The target was a nitrogenase-associated protein from Methylocystaceae.

Target sequence: MAHVIFYEKPGCAGNARQKALLVASGHEVEVRDLLTESWSPSSLRPYFGSKPLPEWFNAASPRIKSGEIDLEKVTPQEALVMMMLDPVLIRRPLMRIGDHCEAGFDSAAVDAWIGLKRTDETVSDVCVRSIANDAF

Starting minibinder sequence: NNNAPGDTPRQRMIRRMIRTMIRQATFLTEKREELMEAGGPQREIERTERIIEALLVKIRALRRLLQ

This is the structural model for those sequences.
């Protein structure tokens, strides 16, 4: 049993399913609003860890799809500033347990990290991809 | 983000101010990273982050004037 701080976009169906799976797996979930959090470089950067820069972003966001933001040219510091000004660009959810931080919800990685209740394997592949691909 | 067709002189000035402040915030974020890597005093890191936050607050206020 873990106490998970879960930063969501309110109303996101994918985030709701991820929270429900965490609760069904015996974890406590403390919900926070990703879009209104007062992010700083110190508070945001740990969620991305050693991930490549494109994996920090919500790739489905309009500014990335349109090419307004060119992920091949953005520096990590520019990315953090963009995200603090426009949190919809941040990959969702952000999750923290104590000092351990993760961006995104990969059910295999979360299961290895804290344990997840088994879902129907056929449905979980579809649900995980649908949840992870919530652009709005 | 950049100047839009039909921007007034005032709107063009505001967009320039925003771009300058974003560059300042980015530079300070780089300085924060350098302080972290060098094992610099936590007090200086926190001060740098407060300056970044103040810039972001001002950028958000300026953006509202363009709405």

All structures and effects on binding described here were predicted by computation, and none was measured in a laboratory.

The first trial made the mutation E49V in the binder's second helix. Glu49 lay against target Pro41 and Ser42 and formed hydrogen bonds to both the side chain and the backbone of that serine. The variant ranked far worse than the starting design, which remained the current lead. It could not be placed on the target with confidence, probably because the valine side chain cannot form either bond.

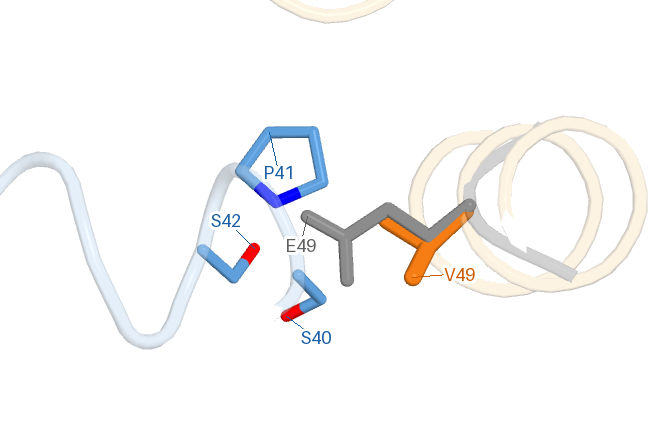
E49V overlaid on the earlier design's pose, with the old side chain in gray, the new one in orange and target Ser40, Pro41 and Ser42 in blue. The close-ups each come from a single predicted structure, whose polar contacts are dashed; the discussion ignores those that don't recur across predictions.

L56Q replaced a leucine in the same helix that rested on target Met84 and Leu85. It was predicted to be severely damaging. Gln56 still touched Leu85 and hydrogen-bonded to its backbone, but the binder shifted. Binder Ile22, Ala25 and Thr29 lost their respective contacts with target Leu85, Val81 and Gln77. New interactions, including a salt bridge from binder Arg15 to target Glu68, apparently did not compensate for disturbing the hydrophobic fit.

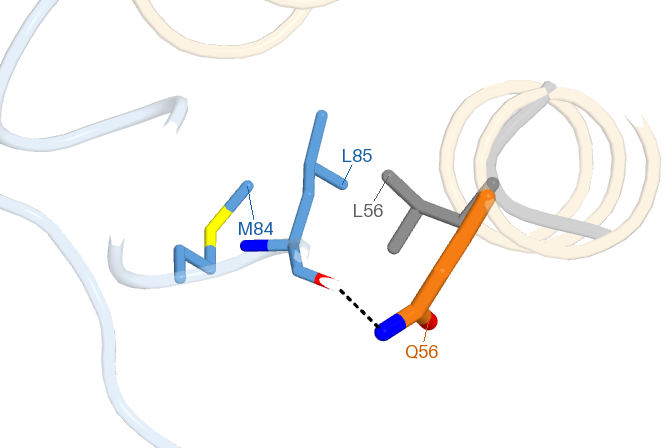
L56Q beside target Met84 and Leu85, with the old binder overlaid on the new pose.

In the first helix, E30T shortened a side chain that leaned on target Gln77. The mutation was predicted to be neutral and was not kept. Thr30 only grazed Gln77, suggesting that the glutamate had contributed little on balance.

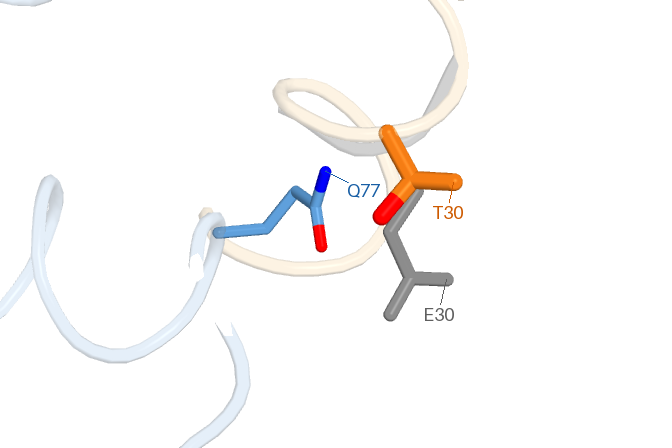
E30T next to target Gln77.

E30K reversed the charge of the same glutamate beside target Gln77. The predicted effect was positive, and the variant became the current lead. Lys30 lay against Gln77 as the glutamate had, so the contacts alone did not explain the gain. It may have helped to remove the acid while preserving a contact that threonine had nearly lost.

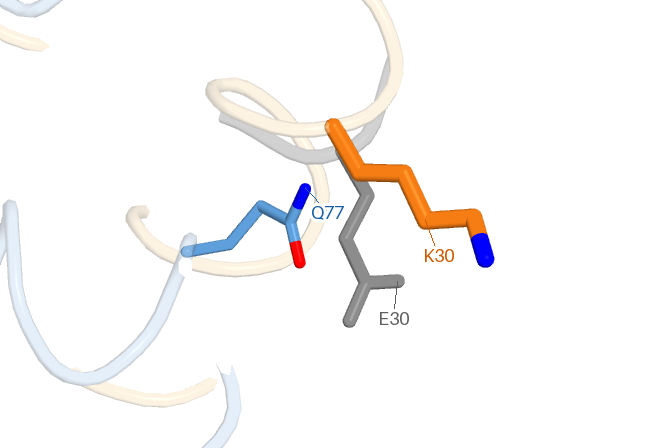
E30K next to target Gln77.

The next trial, T29H, altered a threonine that sat against target Pro41 and Gln77. The variant was far inferior to the current lead by the score and was dropped. No reliable binding arrangement emerged. An imidazole ring is considerably larger than a threonine side chain and probably could not fit where the two proteins approached so closely.

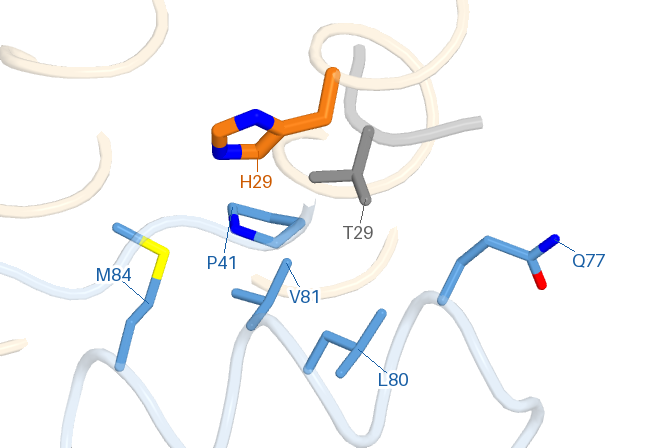
T29H among target Pro41, Gln77, Leu80, Val81 and Met84.

A25F put a phenylalanine where the alanine methyl group met target Val81. This was predicted to be strongly deleterious, and the alanine stayed. The binder's position on the target became uncertain. Although phenylalanine suits a valine neighbor chemically, its bulk likely held the binder helix away from the surface.

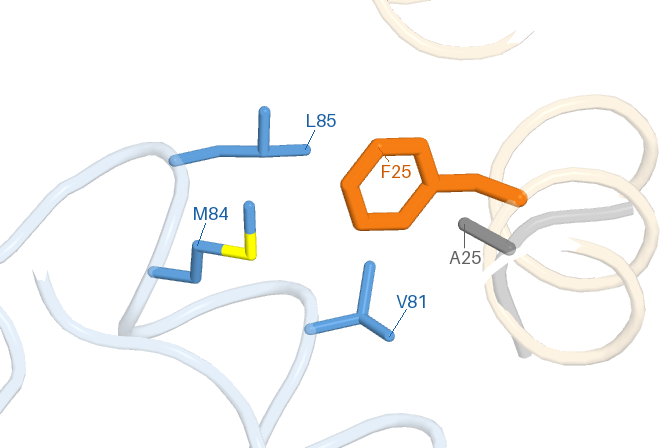
A25F facing target Val81, Met84 and Leu85.

T26S removed a methyl group from a threonine in contact with target Gln77 and Glu78. The design ranked much worse and was set aside. Despite the retained hydroxyl, no well-defined complex was predicted. The methyl group may have supplied close packing that serine could not, illustrating how much a conservative substitution can matter within an interface.

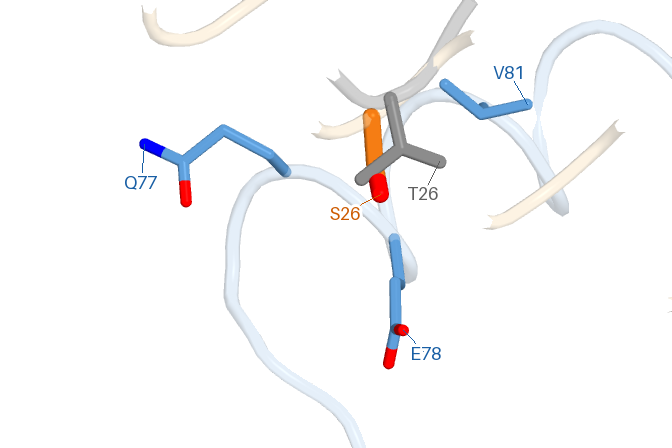
T26S near target Gln77, Glu78 and Val81.

E33L placed a leucine where a glutamate had hydrogen-bonded to target Gln77. Predicted to be beneficial, it joined E30K in the current lead. Leu33 gave up the hydrogen bond but nestled against target Arg45, Pro76, Gln77 and Leu80. Proline, leucine and the aliphatic stretches of arginine and glutamine can form a largely nonpolar surface, and covering it was probably worth more than the polar bond.

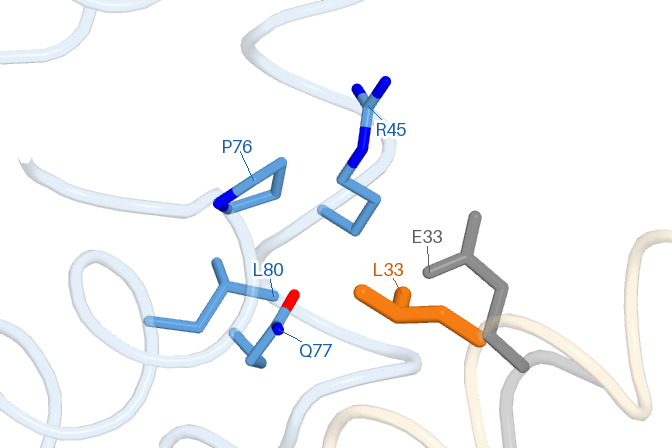
E33L with target Arg45, Pro76, Gln77 and Leu80.

R32V changed the neighboring arginine, which touched target Pro41 and Ser42 and hydrogen-bonded to the serine. The variant was superior by the score, so the current lead became E30K/R32V/E33L. Val32 contacted only Pro41, but binder Met36 now reached target Ser42 and Arg45, and binder Glu49 added a contact with target Ser40. Removing the long arginine may have let these neighbors settle more closely, while also taking a positive charge away from the vicinity of Arg45.

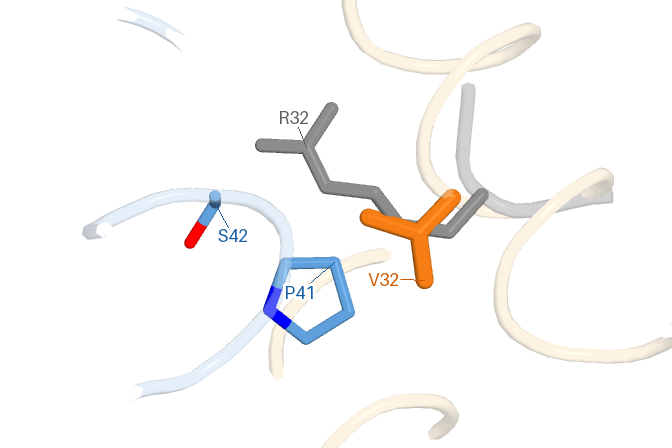
R32V beside target Pro41 and Ser42.

Near the end of the second helix, R63Y replaced an arginine that only brushed target Leu85. The ranking was essentially unchanged, and the mutation was not adopted. Tyr63 made no consistent contact with the target, so the position was probably too peripheral for an aromatic ring to be useful.

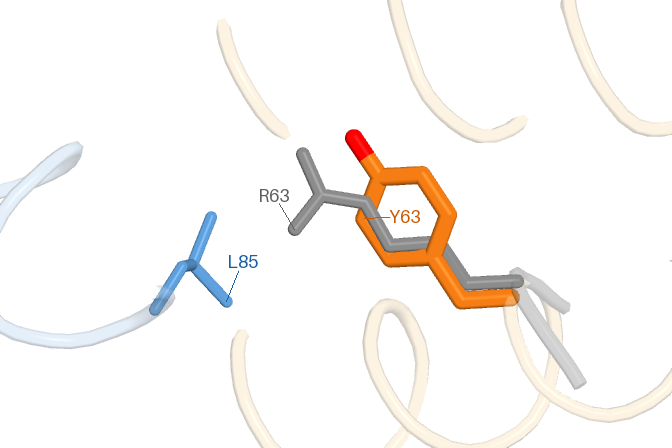
R63Y with target Leu85.

M36F exchanged the methionine lying on target Ser42 and Arg45 for phenylalanine. It was predicted to be tolerated, with no advantage, and the current lead kept Met36. The ring stayed on Ser42 and met target Pro46 in place of Arg45, apparently trading one contact for another of similar worth.

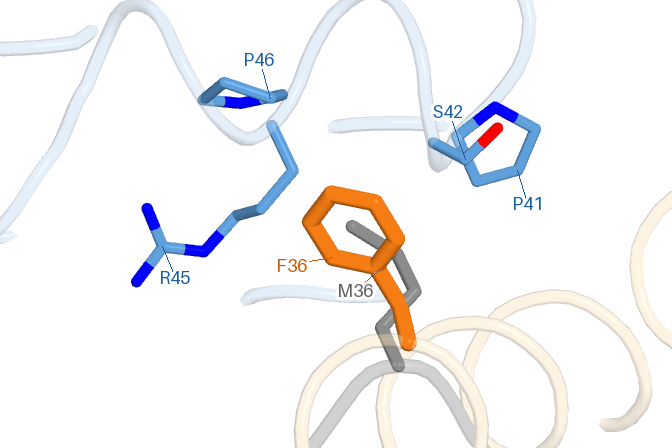
M36F near target Pro41, Ser42, Arg45 and Pro46.

R60K substituted lysine for an arginine that hydrogen-bonded to the backbone of target Met84. The variant ranked about level with the current lead and did not replace it. Lys60 lacked that bond and rested on target Leu85 instead. Either the bond contributed little or the new packing offset its loss.

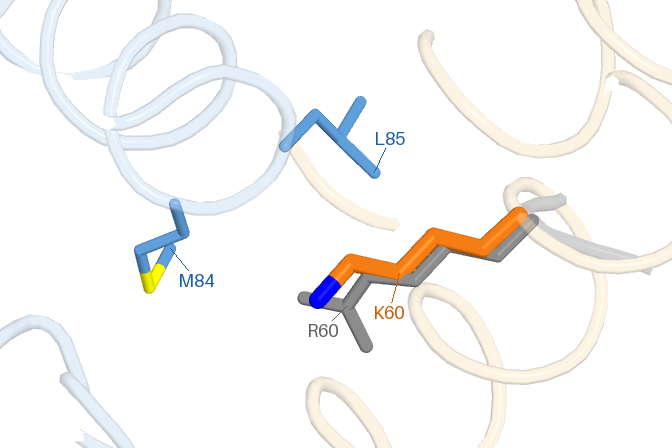
R60K beside target Met84 and Leu85.

K30A cut the lysine adjoining target Gln77 back to a methyl group. The predicted effect was negligible, and Lys30 was retained. Alanine still touched Gln77, implying that neither length nor positive charge was needed here, at least with Val32 and Leu33 present. A nonacidic residue that maintained this contact may have been enough.

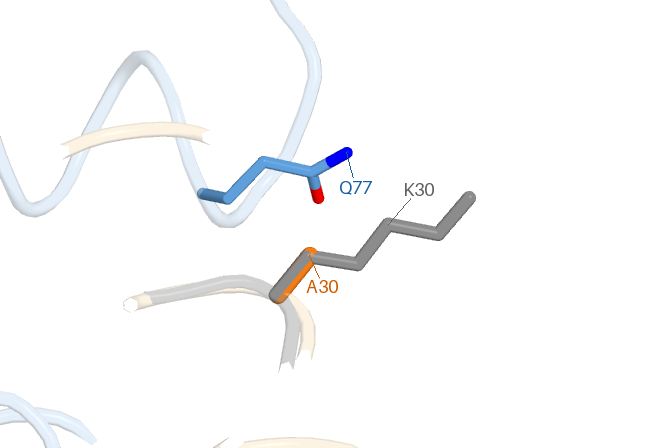
K30A next to target Gln77.

I22F enlarged a first-helix residue that sat against target Leu85. This mutation was predicted to be neutral and was not carried forward. Phe22 spread across target Val81, Met82 and Leu85. The site evidently had room for a ring, but the contacts did not reveal why the broader coverage brought no gain.

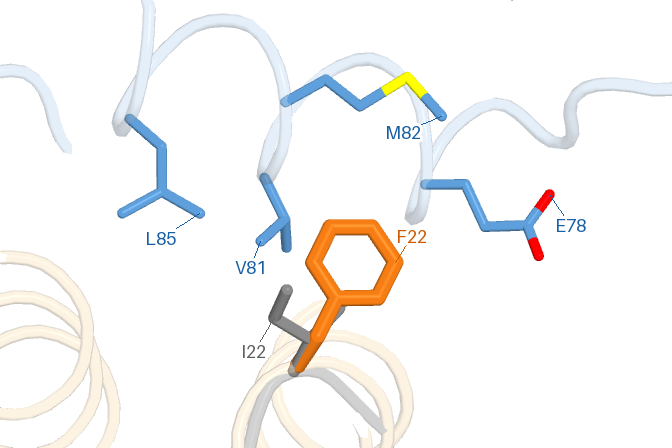
I22F among target Glu78, Val81, Met82 and Leu85.

E49F replaced the glutamate that by now touched target Ser40, Pro41 and Ser42 and still held its hydrogen bonds to Ser42. The predicted effect was strongly negative, leaving the current lead in place. Phe49 contacted only Pro41, while binder Met36 lost target Arg45 and binder Ile52 lost Pro41. With both a small and a large hydrophobic residue faring badly here, the hydrogen bonds were the likely requirement. Ser42 lies at the start of a target helix, where exposed backbone NH groups are natural partners for a carboxylate.

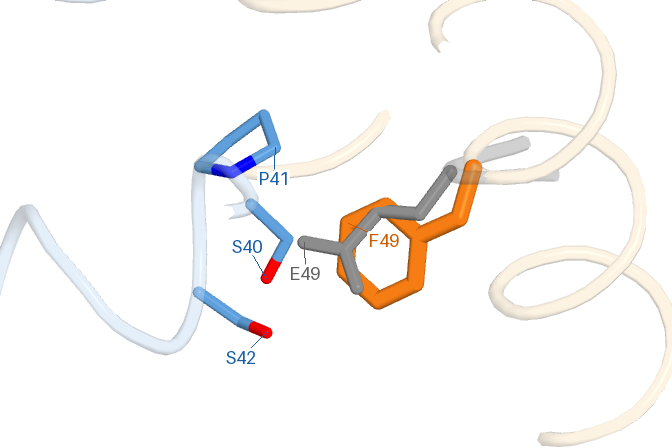
E49F facing target Ser40, Pro41 and Ser42.

L33M introduced methionine in place of the leucine seated against target Arg45, Pro76, Gln77 and Leu80. The two designs were comparable by the score, and the leucine stayed. Met33 preserved the contacts with Pro76, Gln77 and Leu80, although neither it nor binder Met36 now reached Arg45. Nonpolar coverage of the patch around Leu80 therefore seemed to matter more than contact with the arginine.

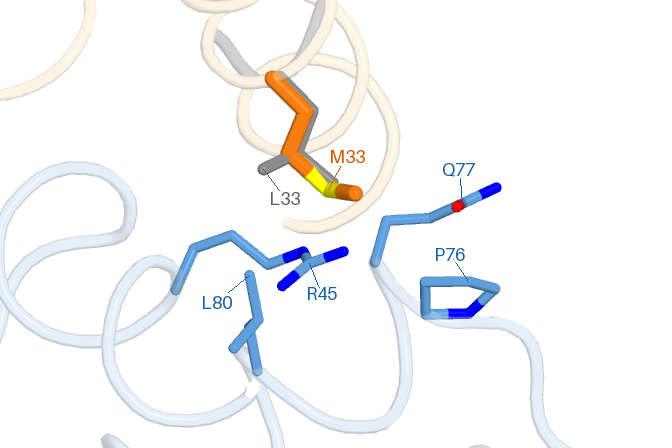
L33M with target Arg45, Pro76, Gln77 and Leu80.

The best design overall was E30K/R32V/E33L, which ranked far better than the starting design and had a confidently predicted interface.

Its sequence was: NNNAPGDTPRQRMIRRMIRTMIRQATFLTKKVLELMEAGGPQREIERTERIIEALLVKIRALRRLLQ

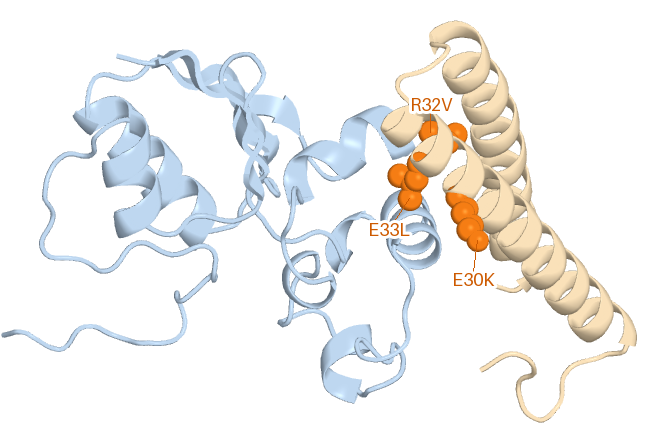
The whole final complex, with the target in pale blue, the binder in pale orange and the side chains that differ from the start as orange spheres.

Taken together, the predictions favored a binder whose two helices covered a largely nonpolar, helical target surface formed by Pro41, Pro76, Leu80, Val81, Met84 and Leu85, with a polar anchor at target Ser42. That anchor was binder Glu49, whose carboxylate bonded to the serine's side chain and backbone. The packing appeared to depend on a hydrophobic Leu56 against target Met84 and Leu85, and on compact residues in the first helix: Ala25 on target Val81, Thr26 on target Gln77 and Glu78, and Thr29 on target Pro41, Gln77 and Leu80. Nearby, nonpolar binder side chains were preferred to the original charged ones, with valine at position 32 and leucine or methionine at 33. At position 30, lysine was preferred to glutamate, and alanine served about as well as lysine.

Binder positions 22, 36, 60 and 63 each accepted the one alternative tried, while Ile52 and Ile59 contacted the target but were never varied. The changes to avoid, according to the predictions, were a hydrophobic replacement for Glu49, a polar residue such as glutamine at 56, bulky rings at 25 or 29, and the loss of the methyl group of Thr26.